Scientist: The surface this nanobody covers is a helical stretch of a DUF982 domain-containing protein from Synechococcales, where charged side chains flank a hydrophobic patch.

The target sequence is: MPEEDPTLQFELNEEAIGLMLKSVSFYLERWPGGPDPGEQEGLIKLKSLFAAALLEYNFNRSGGELT

The starting binder is: QVQLQESGGGLVQAGGSLRLSCAASGSVSRIIYMGWYRQAPGKEREFVAGINFLGEIAYADSVKGRFTISRDNAKNTVYLQMNSLKPEDTAVYYCAVDALSVTPGKNITIILYDYWGQGTQVTVSS

Predicted complex (target, then binder):
């Protein structure tokens, strides 16, 4: 079956990923029980993505593959 | 290329308990999130519970206090303990994971993939 929804592609640097992680973490820490019942799920998944992406970025930059 | 194997569904009377399991295999090293979802007949699939690689957990309001998600990192397995079951919990329960594909290089490429299990039926009779 083909994909249901289209996706978007971005190129992001470390600073952008870091700010996204900080923003999502800040909101998640202060989660008030928001207007969307699925929003907390979304925030946890986004935090997971940005945190993992930053770890992979730093691993690649530190020469984890070579050097 | 994550494969998911769900187990633990069945028929139970209201007030009873079930424990669902979902074991992930294959390319499991970059799983960053595991969750449970459910779909009752004639309704849209809904979020039940999720846990990420940082140990953070979320529950749908309808199951808080009754359901508990947990994971065994060594086995790449997520569990859903369902207590105080109600007829409205009757649904097909799906396990899902988010996993990264990482291509290293001068610039790295990260792609997020969702993998879904086939579902397990939970039926709660009155």
């Amino acid at each position: 079956m083909p994909e249901e929804d289209p996706t978007l592609q971005f190129e992001l640097n470390e600073e952008a990923i870091g700010l996204m992680l900080k923003s999502v973490s800040f909101y998640l820490e202060r989660w008030p029980g928001g207007p969307d019942p699925g929003e907390q799920e979304g925030l946890i998944k986004l935090k997971s993505l940005f945190a993992a992406a930053l770890l992979e970025y730093n691993f690649n930059r530190s020469g984890g593959e070579l050097t | 290329q994550v494969q998911l194997q769900e187990s633990g569904g069945g028929l139970v009377q209201a007030g009873g308990s079930l424990r669902l399991s979902c074991a992930a295999s294959g390319s499991v090293s970059r799983i960053i999130y595991m969750g449970w979802y459910r779909q009752a007949p004639g309704k849209e699939r809904e979020f039940v519970a999720g846990i990420n690689f940082l140990g953070e957990i979320a529950y749908a309001d309808s199951v808080k206090g009754r359901f508990t998600i947990s994971r065994d990192n060594a086995k790449n397995t997520v569990y859903l303990q369902m207590n105080s079951l109600k007829p409205e919990d009757t649904a097909v329960y799906y396990c899902a994971v988010d996993a990264l594909s990482v291509t290293p290089g001068k610039n790295i490429t990260i792609i997020l993939y969702d993998y879904w299990g086939q579902g397990t039926q939970v039926t709660v009779s009155s």

How does it sit there?

Colleague: The binder's Phe53, Ile32 and Ile110 cover the patch, while its Arg30, Glu56 and Asp98 form salt bridges with target Glu56, Lys47 and Lys45, respectively. Numbering is sequential along each chain, not an antibody scheme. All structures and binding outcomes here are computed, and none is measured. Each round mutates the parent, the best design so far.

Scientist: What does R30M/D98Y do?

Colleague: It is expected to hurt. Binder Arg30 and Asp98 give up the charges that pair with target Glu56 and Lys45, and no reliable pose emerges. Losing that pairing is a plausible cause.

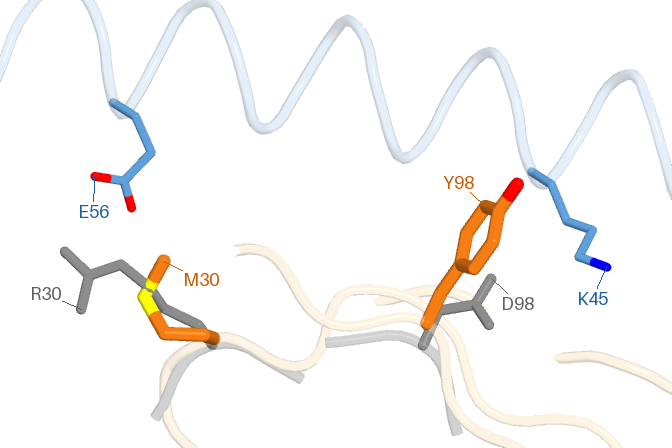
R30M and D98Y near target Glu56 and Lys45, with old side chains gray, new ones orange and target residues blue. Only one of the repeated predictions is pictured each time, with dashes for its possible hydrogen bonds; only those that persist from model to model count as bonds in the text.

Scientist: And N52G/A58I/G105P?

Colleague: The calculation disfavors it. In the parent, Asn52 hydrogen-bonds to target Ser48, Ala58 rests against target Gln40, and the Gly105 backbone bonds to target Asn60. The mutant's placement is uncertain, but deleting an amide, adding bulk and stiffening a loop could each interfere.

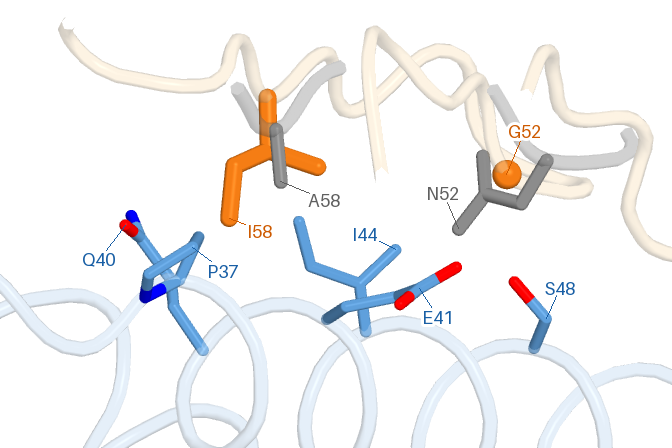
A58I and N52G beside target Gln40, Ile44 and Ser48.

Scientist: How about G105E/I108Y/I110T, all in CDR3?

Colleague: That is strongly disfavored. The parent's Ile108 lies against target Glu56, Tyr57 and Asn60, and its Ile110 against target Ala53. More polar replacements may suit that surface poorly, though there is no dependable pose to check.

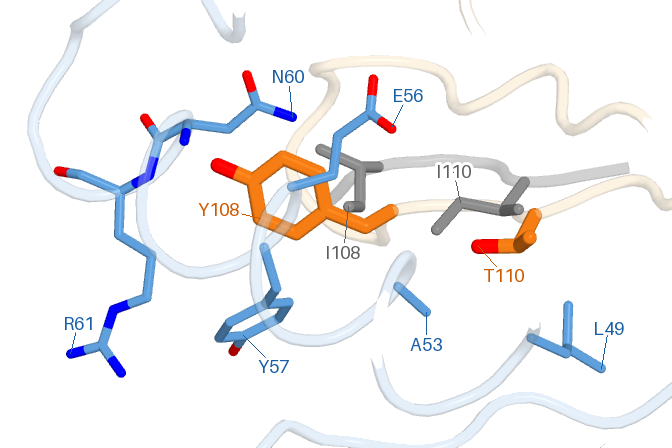
I108Y and I110T with target Ala53, Glu56, Tyr57 and Asn60.

Scientist: What happens with Y33W/F53T/E56V?

Colleague: It is expected to hurt badly. Binder Tyr33 normally leans on target Lys45, and binder Phe53 spans target Ser48, Ala51, Ala52 and Leu55. Threonine offers much less surface, and valine cannot keep the salt bridge to target Lys47. With the pose unresolved, these remain inferences.

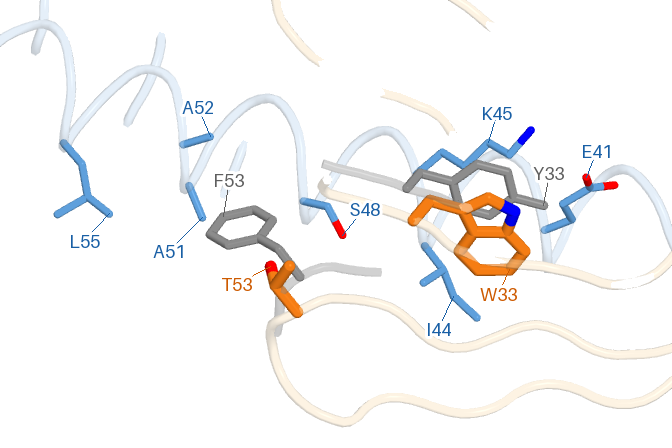
Y33W and F53T with target Lys45, Ser48, Ala51, Ala52 and Leu55.

Scientist: And D98G/V102I/I108P?

Colleague: This set is disfavored. Glycine removes the acid facing target Lys45, while binder Val102 and Ile108, both against target Glu56, change shape. Proline might also distort CDR3, but the binder cannot be placed with confidence.

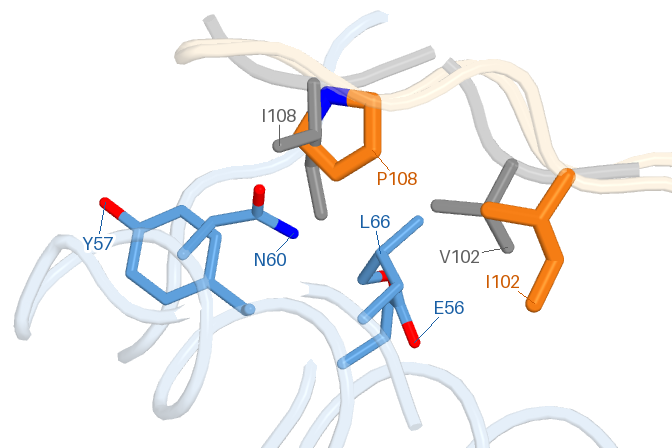
I108P and V102I near target Glu56, Tyr57 and Asn60.

Scientist: What about E56D/L100I/L112Y?

Colleague: The calculation favors it, so it becomes the parent. In CDR2, the shorter Asp56 keeps the salt bridge to target Lys47 and adds contact with target Ile44. Binder Tyr112 reaches target Leu49, where leucine had no stable partner, while binder position 100 stays marginal. The new packing may outweigh binder Asn52 losing its bond to target Ser48, though no mutation is isolated.

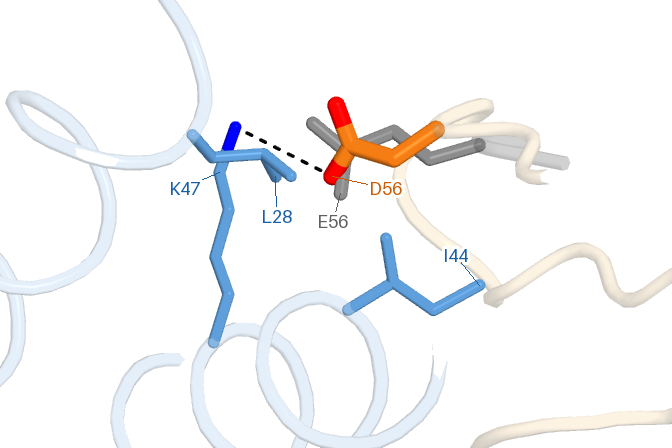
E56D with target Leu28, Ile44 and Lys47.

Scientist: How does G50A/N52D/P104N fare?

Colleague: It is expected to hurt. The parent's Asn52 bonds to the backbone of target Ile44, whereas aspartate, lacking the amide donor, bonds to target Ser48. Binder Asn104 gains contact with target Asn60, but binder Leu54 leaves target Lys47 and Ala51, suggesting a loosened CDR2.

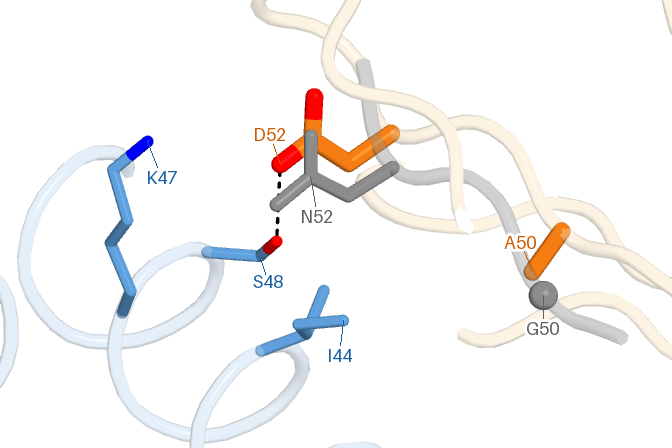
N52D and G50A near target Ile44, Lys47 and Ser48.

Scientist: And F53I/A58H?

Colleague: The pair is heavily disfavored, and no trustworthy pose results. A branched side chain replaces the ring over target Ser48, Ala51 and Ala52, and histidine adds bulk near target Gln40. Either could spoil the fit of CDR2.

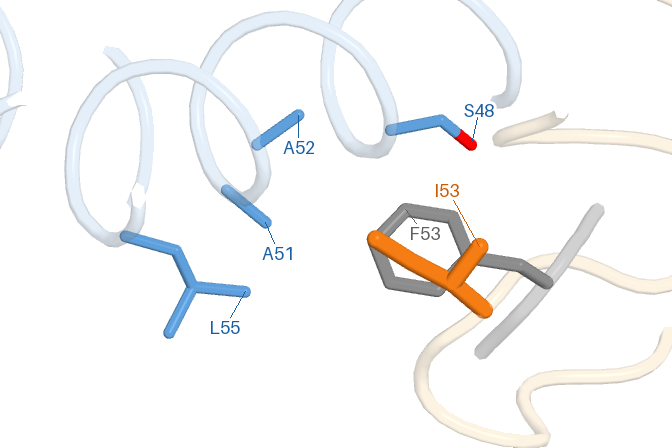
F53I with target Ser48, Ala51, Ala52 and Leu55.

Scientist: What does D98E/I110L give?

Colleague: A design the calculation disfavors. Binder Glu98 retains the salt bridge to target Lys45, and binder Leu110 touches target Leu49 as well as Ala53. However, binder Tyr112 loses that same leucine, so one contact may simply displace a more useful one.

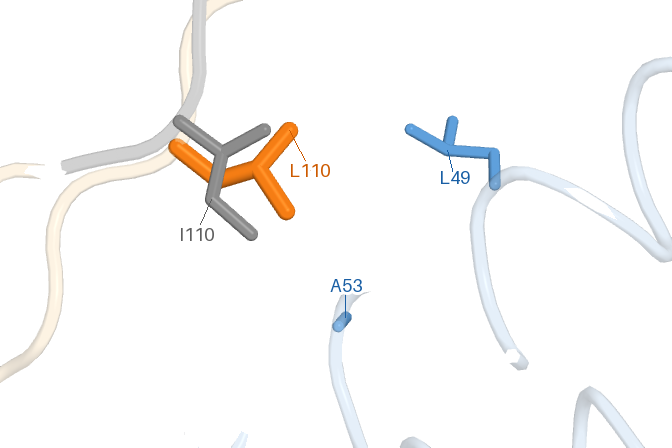
I110L beside target Leu49 and Ala53.

Scientist: And G50P/D98E/Y112F?

Colleague: That is expected to hurt considerably. The parent's Gly50 grazes target Ile44, and proline there might strain the start of CDR2. The other mutations preserve the acid for target Lys45 and the ring for target Leu49, but without a credible pose neither is cleared.

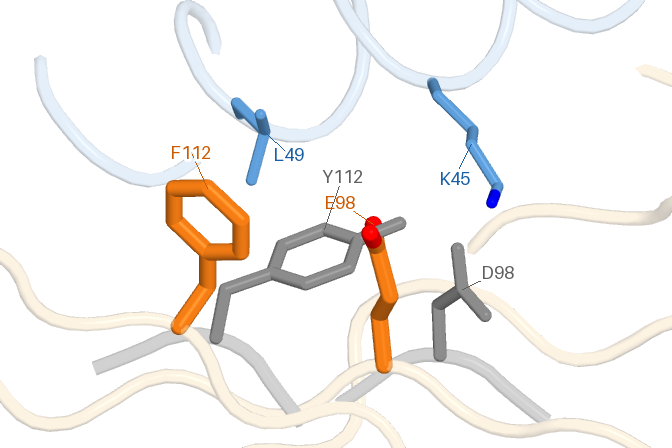
D98E and Y112F near target Lys45 and Leu49.

Scientist: What about R30W/N52H?

Colleague: The calculation strongly disfavors it. Tryptophan cannot replace the charge pairing with target Glu56, and histidine may be too large where binder Asn52 meets target Ile44 and Ser48. The modelled arrangement is too uncertain to tell.

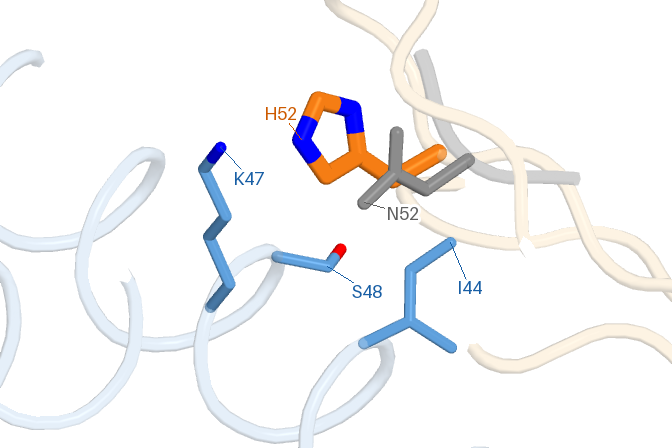
N52H with target Ile44, Lys47 and Ser48.

Scientist: How about D56I/I57T/V102L?

Colleague: It is sharply disfavored too, with no settled pose. In the parent, Ile57 only brushes target Gln40 and Val102 touches target Glu56. Losing the salt bridge from binder Asp56 to target Lys47 is the clearest suspect.

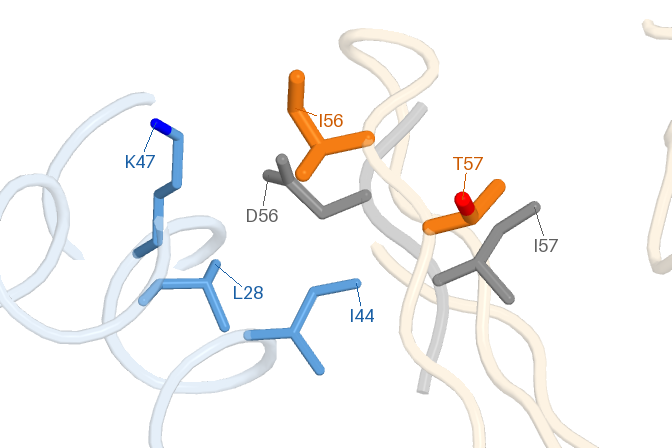
D56I and I57T with target Leu28, Ile44 and Lys47.

Scientist: And I51E/Y59Q/S101T?

Colleague: This is expected to help, and it is carried forward. The mutated residues make little or no target contact before or after, so their contacts do not explain it. The binder shifts: its Arg30, Ala58 and Ile100 gain packing against target Glu56, Ile44 and Ala52, respectively, while its Gly105 loses the bond to target Asn60.

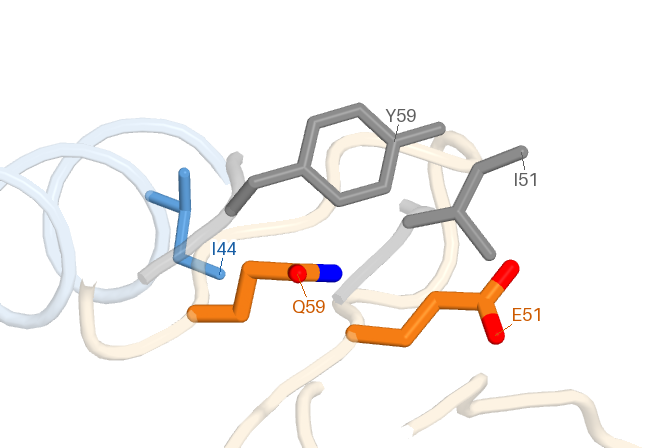
Y59Q and I51E with target Ile44.

Scientist: What does V102Y/I111Y do?

Colleague: It is disfavored. The parent's Val102 touches target Ala53 and Glu56, but tyrosine keeps only the glutamate. Binder position 111 lets go of target Gln9, and binder Asn107 of target Glu11 and Asn13. Despite gains elsewhere, CDR3 seems to sit less well along the target's strand.

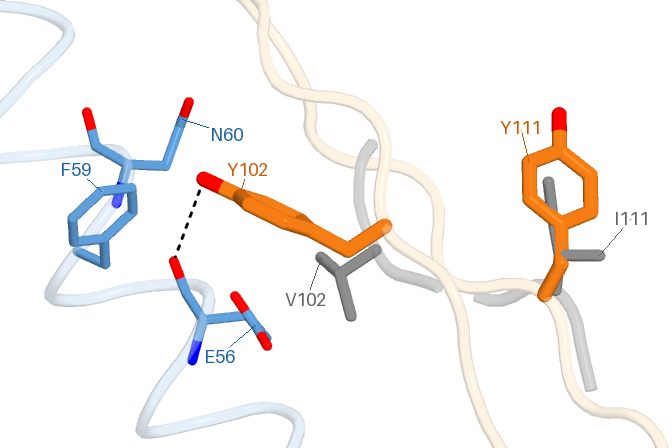
V102Y and I111Y with target Glu56, Phe59 and Asn60, the old binder laid onto the new pose.

Scientist: And Y33Q/D56L/Y115L?

Colleague: Those are expected to hurt greatly. They remove the binder's Tyr33 ring from target Ile44 and Lys45, its Asp56 charge from target Lys47, and its Tyr115 ring from target Glu4. No convincing pose remains, and any of these losses could matter.

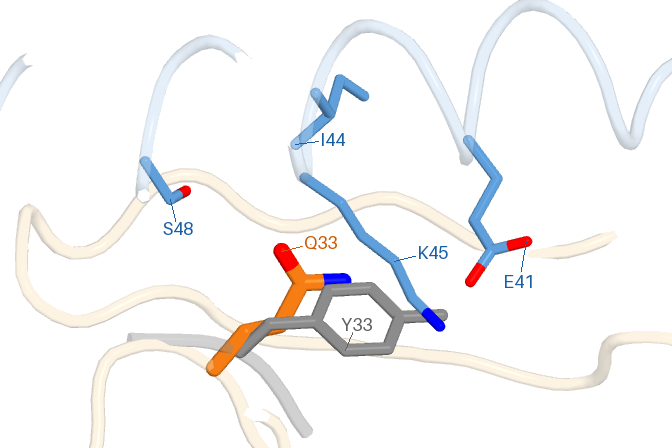
Y33Q near target Glu41, Ile44, Lys45 and Ser48.

Scientist: What about V102Y/I111L?

Colleague: The calculation disfavors it by a wide margin. Contacts with target Ala53 and Gln9 vanish again, the binder moves, and its Ile32 loses a backbone bond to target Ser48. Only position 111 differs from V102Y/I111Y, so leucine fares worse than tyrosine in this setting, although neither holds the target steadily.

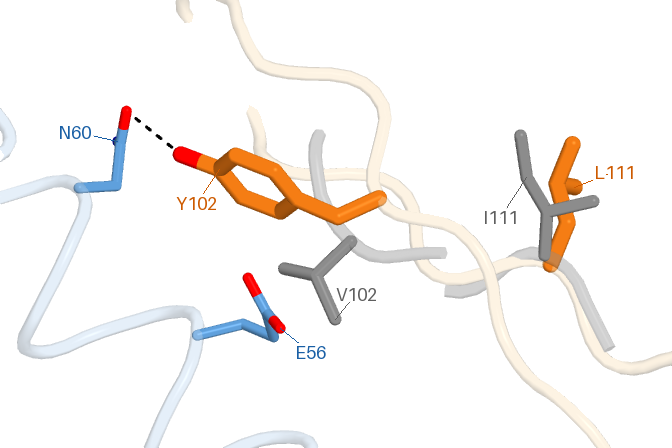
V102Y and I111L with target Glu56 and Asn60, the old binder overlaid on the new pose.

Scientist: How does R30S/F53S/I111N turn out?

Colleague: It is expected to hurt. Binder Ser30 loses the salt bridge to target Glu56, binder Ser53 merely skims target Ser48, and binder Asn111 finds no steady partner in the shifted pose. Uncovering the hydrophobic patch probably contributes.

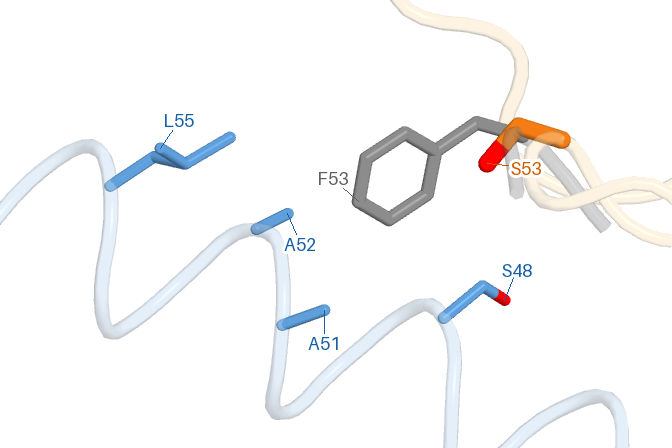
F53S with target Ser48, Ala51, Ala52 and Leu55.

Scientist: And D56V/P104E/I111F?

Colleague: That combination is strongly disfavored. Binder Val56 still touches target Ile44 and Lys47, but without a salt bridge. Binder Glu104 bonds to target Asn60 yet sits near target Glu56, where like charges may repel. The pose also moves, and binder Phe111 misses target Gln9.

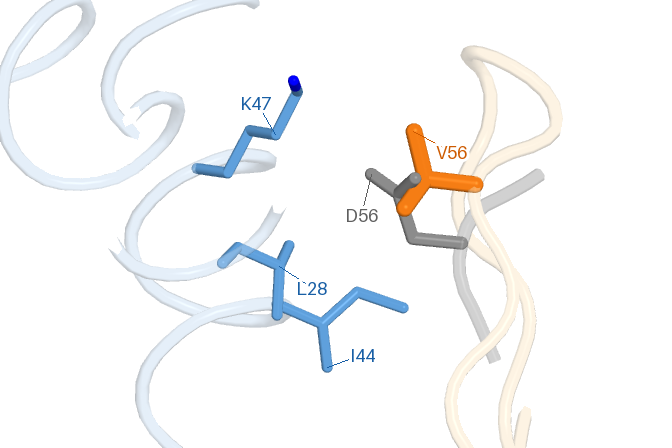
D56V beside target Leu28, Ile44 and Lys47.

Scientist: What about K106P/I111N?

Colleague: It is favored and becomes the parent. Where isoleucine simply rested on target Gln9, binder Asn111 hydrogen-bonds to it and contacts target Pro6. Binder Lys106 hardly reached target Tyr57, and proline, with no stable contact, may shape the loop. I111N made no such bond alongside R30S/F53S, so its contribution appears to depend on context.

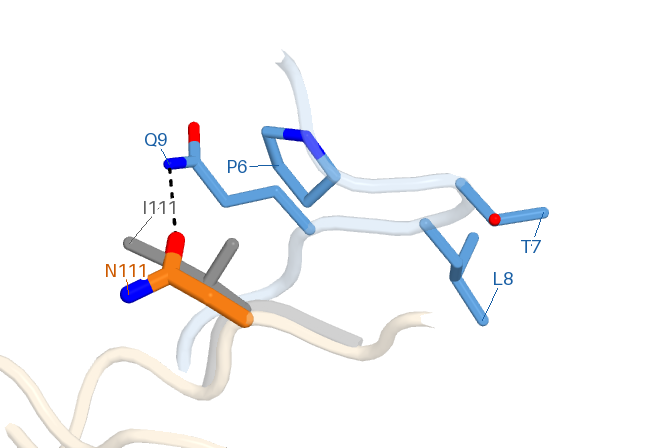
I111N with target Pro6, Thr7, Leu8 and Gln9.

Scientist: Which design comes out best overall?

Colleague: The one combining E56D/L100I/L112Y, I51E/Y59Q/S101T and K106P/I111N. The calculation favors it greatly over the start, with moderate confidence in the predicted interface.

Its sequence is: QVQLQESGGGLVQAGGSLRLSCAASGSVSRIIYMGWYRQAPGKEREFVAGENFLGDIAQADSVKGRFTISRDNAKNTVYLQMNSLKPEDTAVYYCAVDAITVTPGPNITINYYDYWGQGTQVTVSS

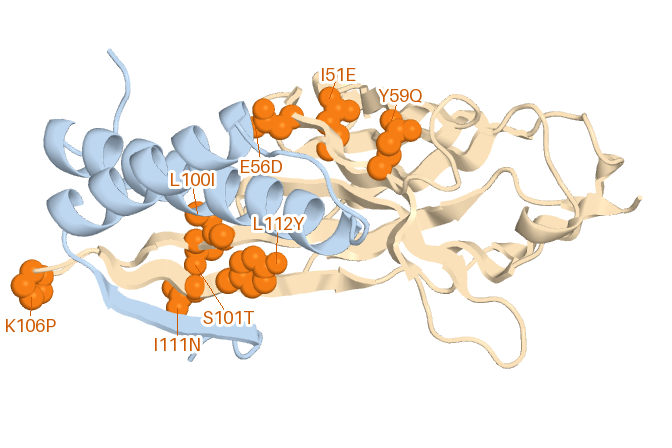
The whole final complex, target pale blue and binder pale orange, with side chains that differ from the start as orange spheres.

Scientist: So what does this target want from a binder?

Colleague: The predictions favor matched charges around a hydrophobic center. That means binder Arg30 opposite target Glu56, and short acids at binder positions 56 and 98 opposite target Lys47 and Lys45. Between them, they favor aromatic rings: binder Phe53 over target Ala51, Ala52 and Leu55, and binder Tyr33 against target Ile44 and Lys45. Binder Asn52 supplies a compact hydrogen-bond donor, and framework Tyr37 and Phe47 meet target Glu41.

In the favored design, CDR3 also runs along the target's strand. The binder's Ile108, Ile110 and Tyr112 pair backbone to backbone with target Leu12, Phe10 and Leu8, while their side chains cover nonpolar surface. A small hydrophobic residue at binder position 102 and an amide at 111 complete the fit.

Since the mutations come in groups, single-position lessons are tentative. Still, the predictions argue against neutralizing the salt bridges, shrinking the central rings, adding bulk at binder positions 50, 52, 58 or 102, and placing an acid beside target Glu56.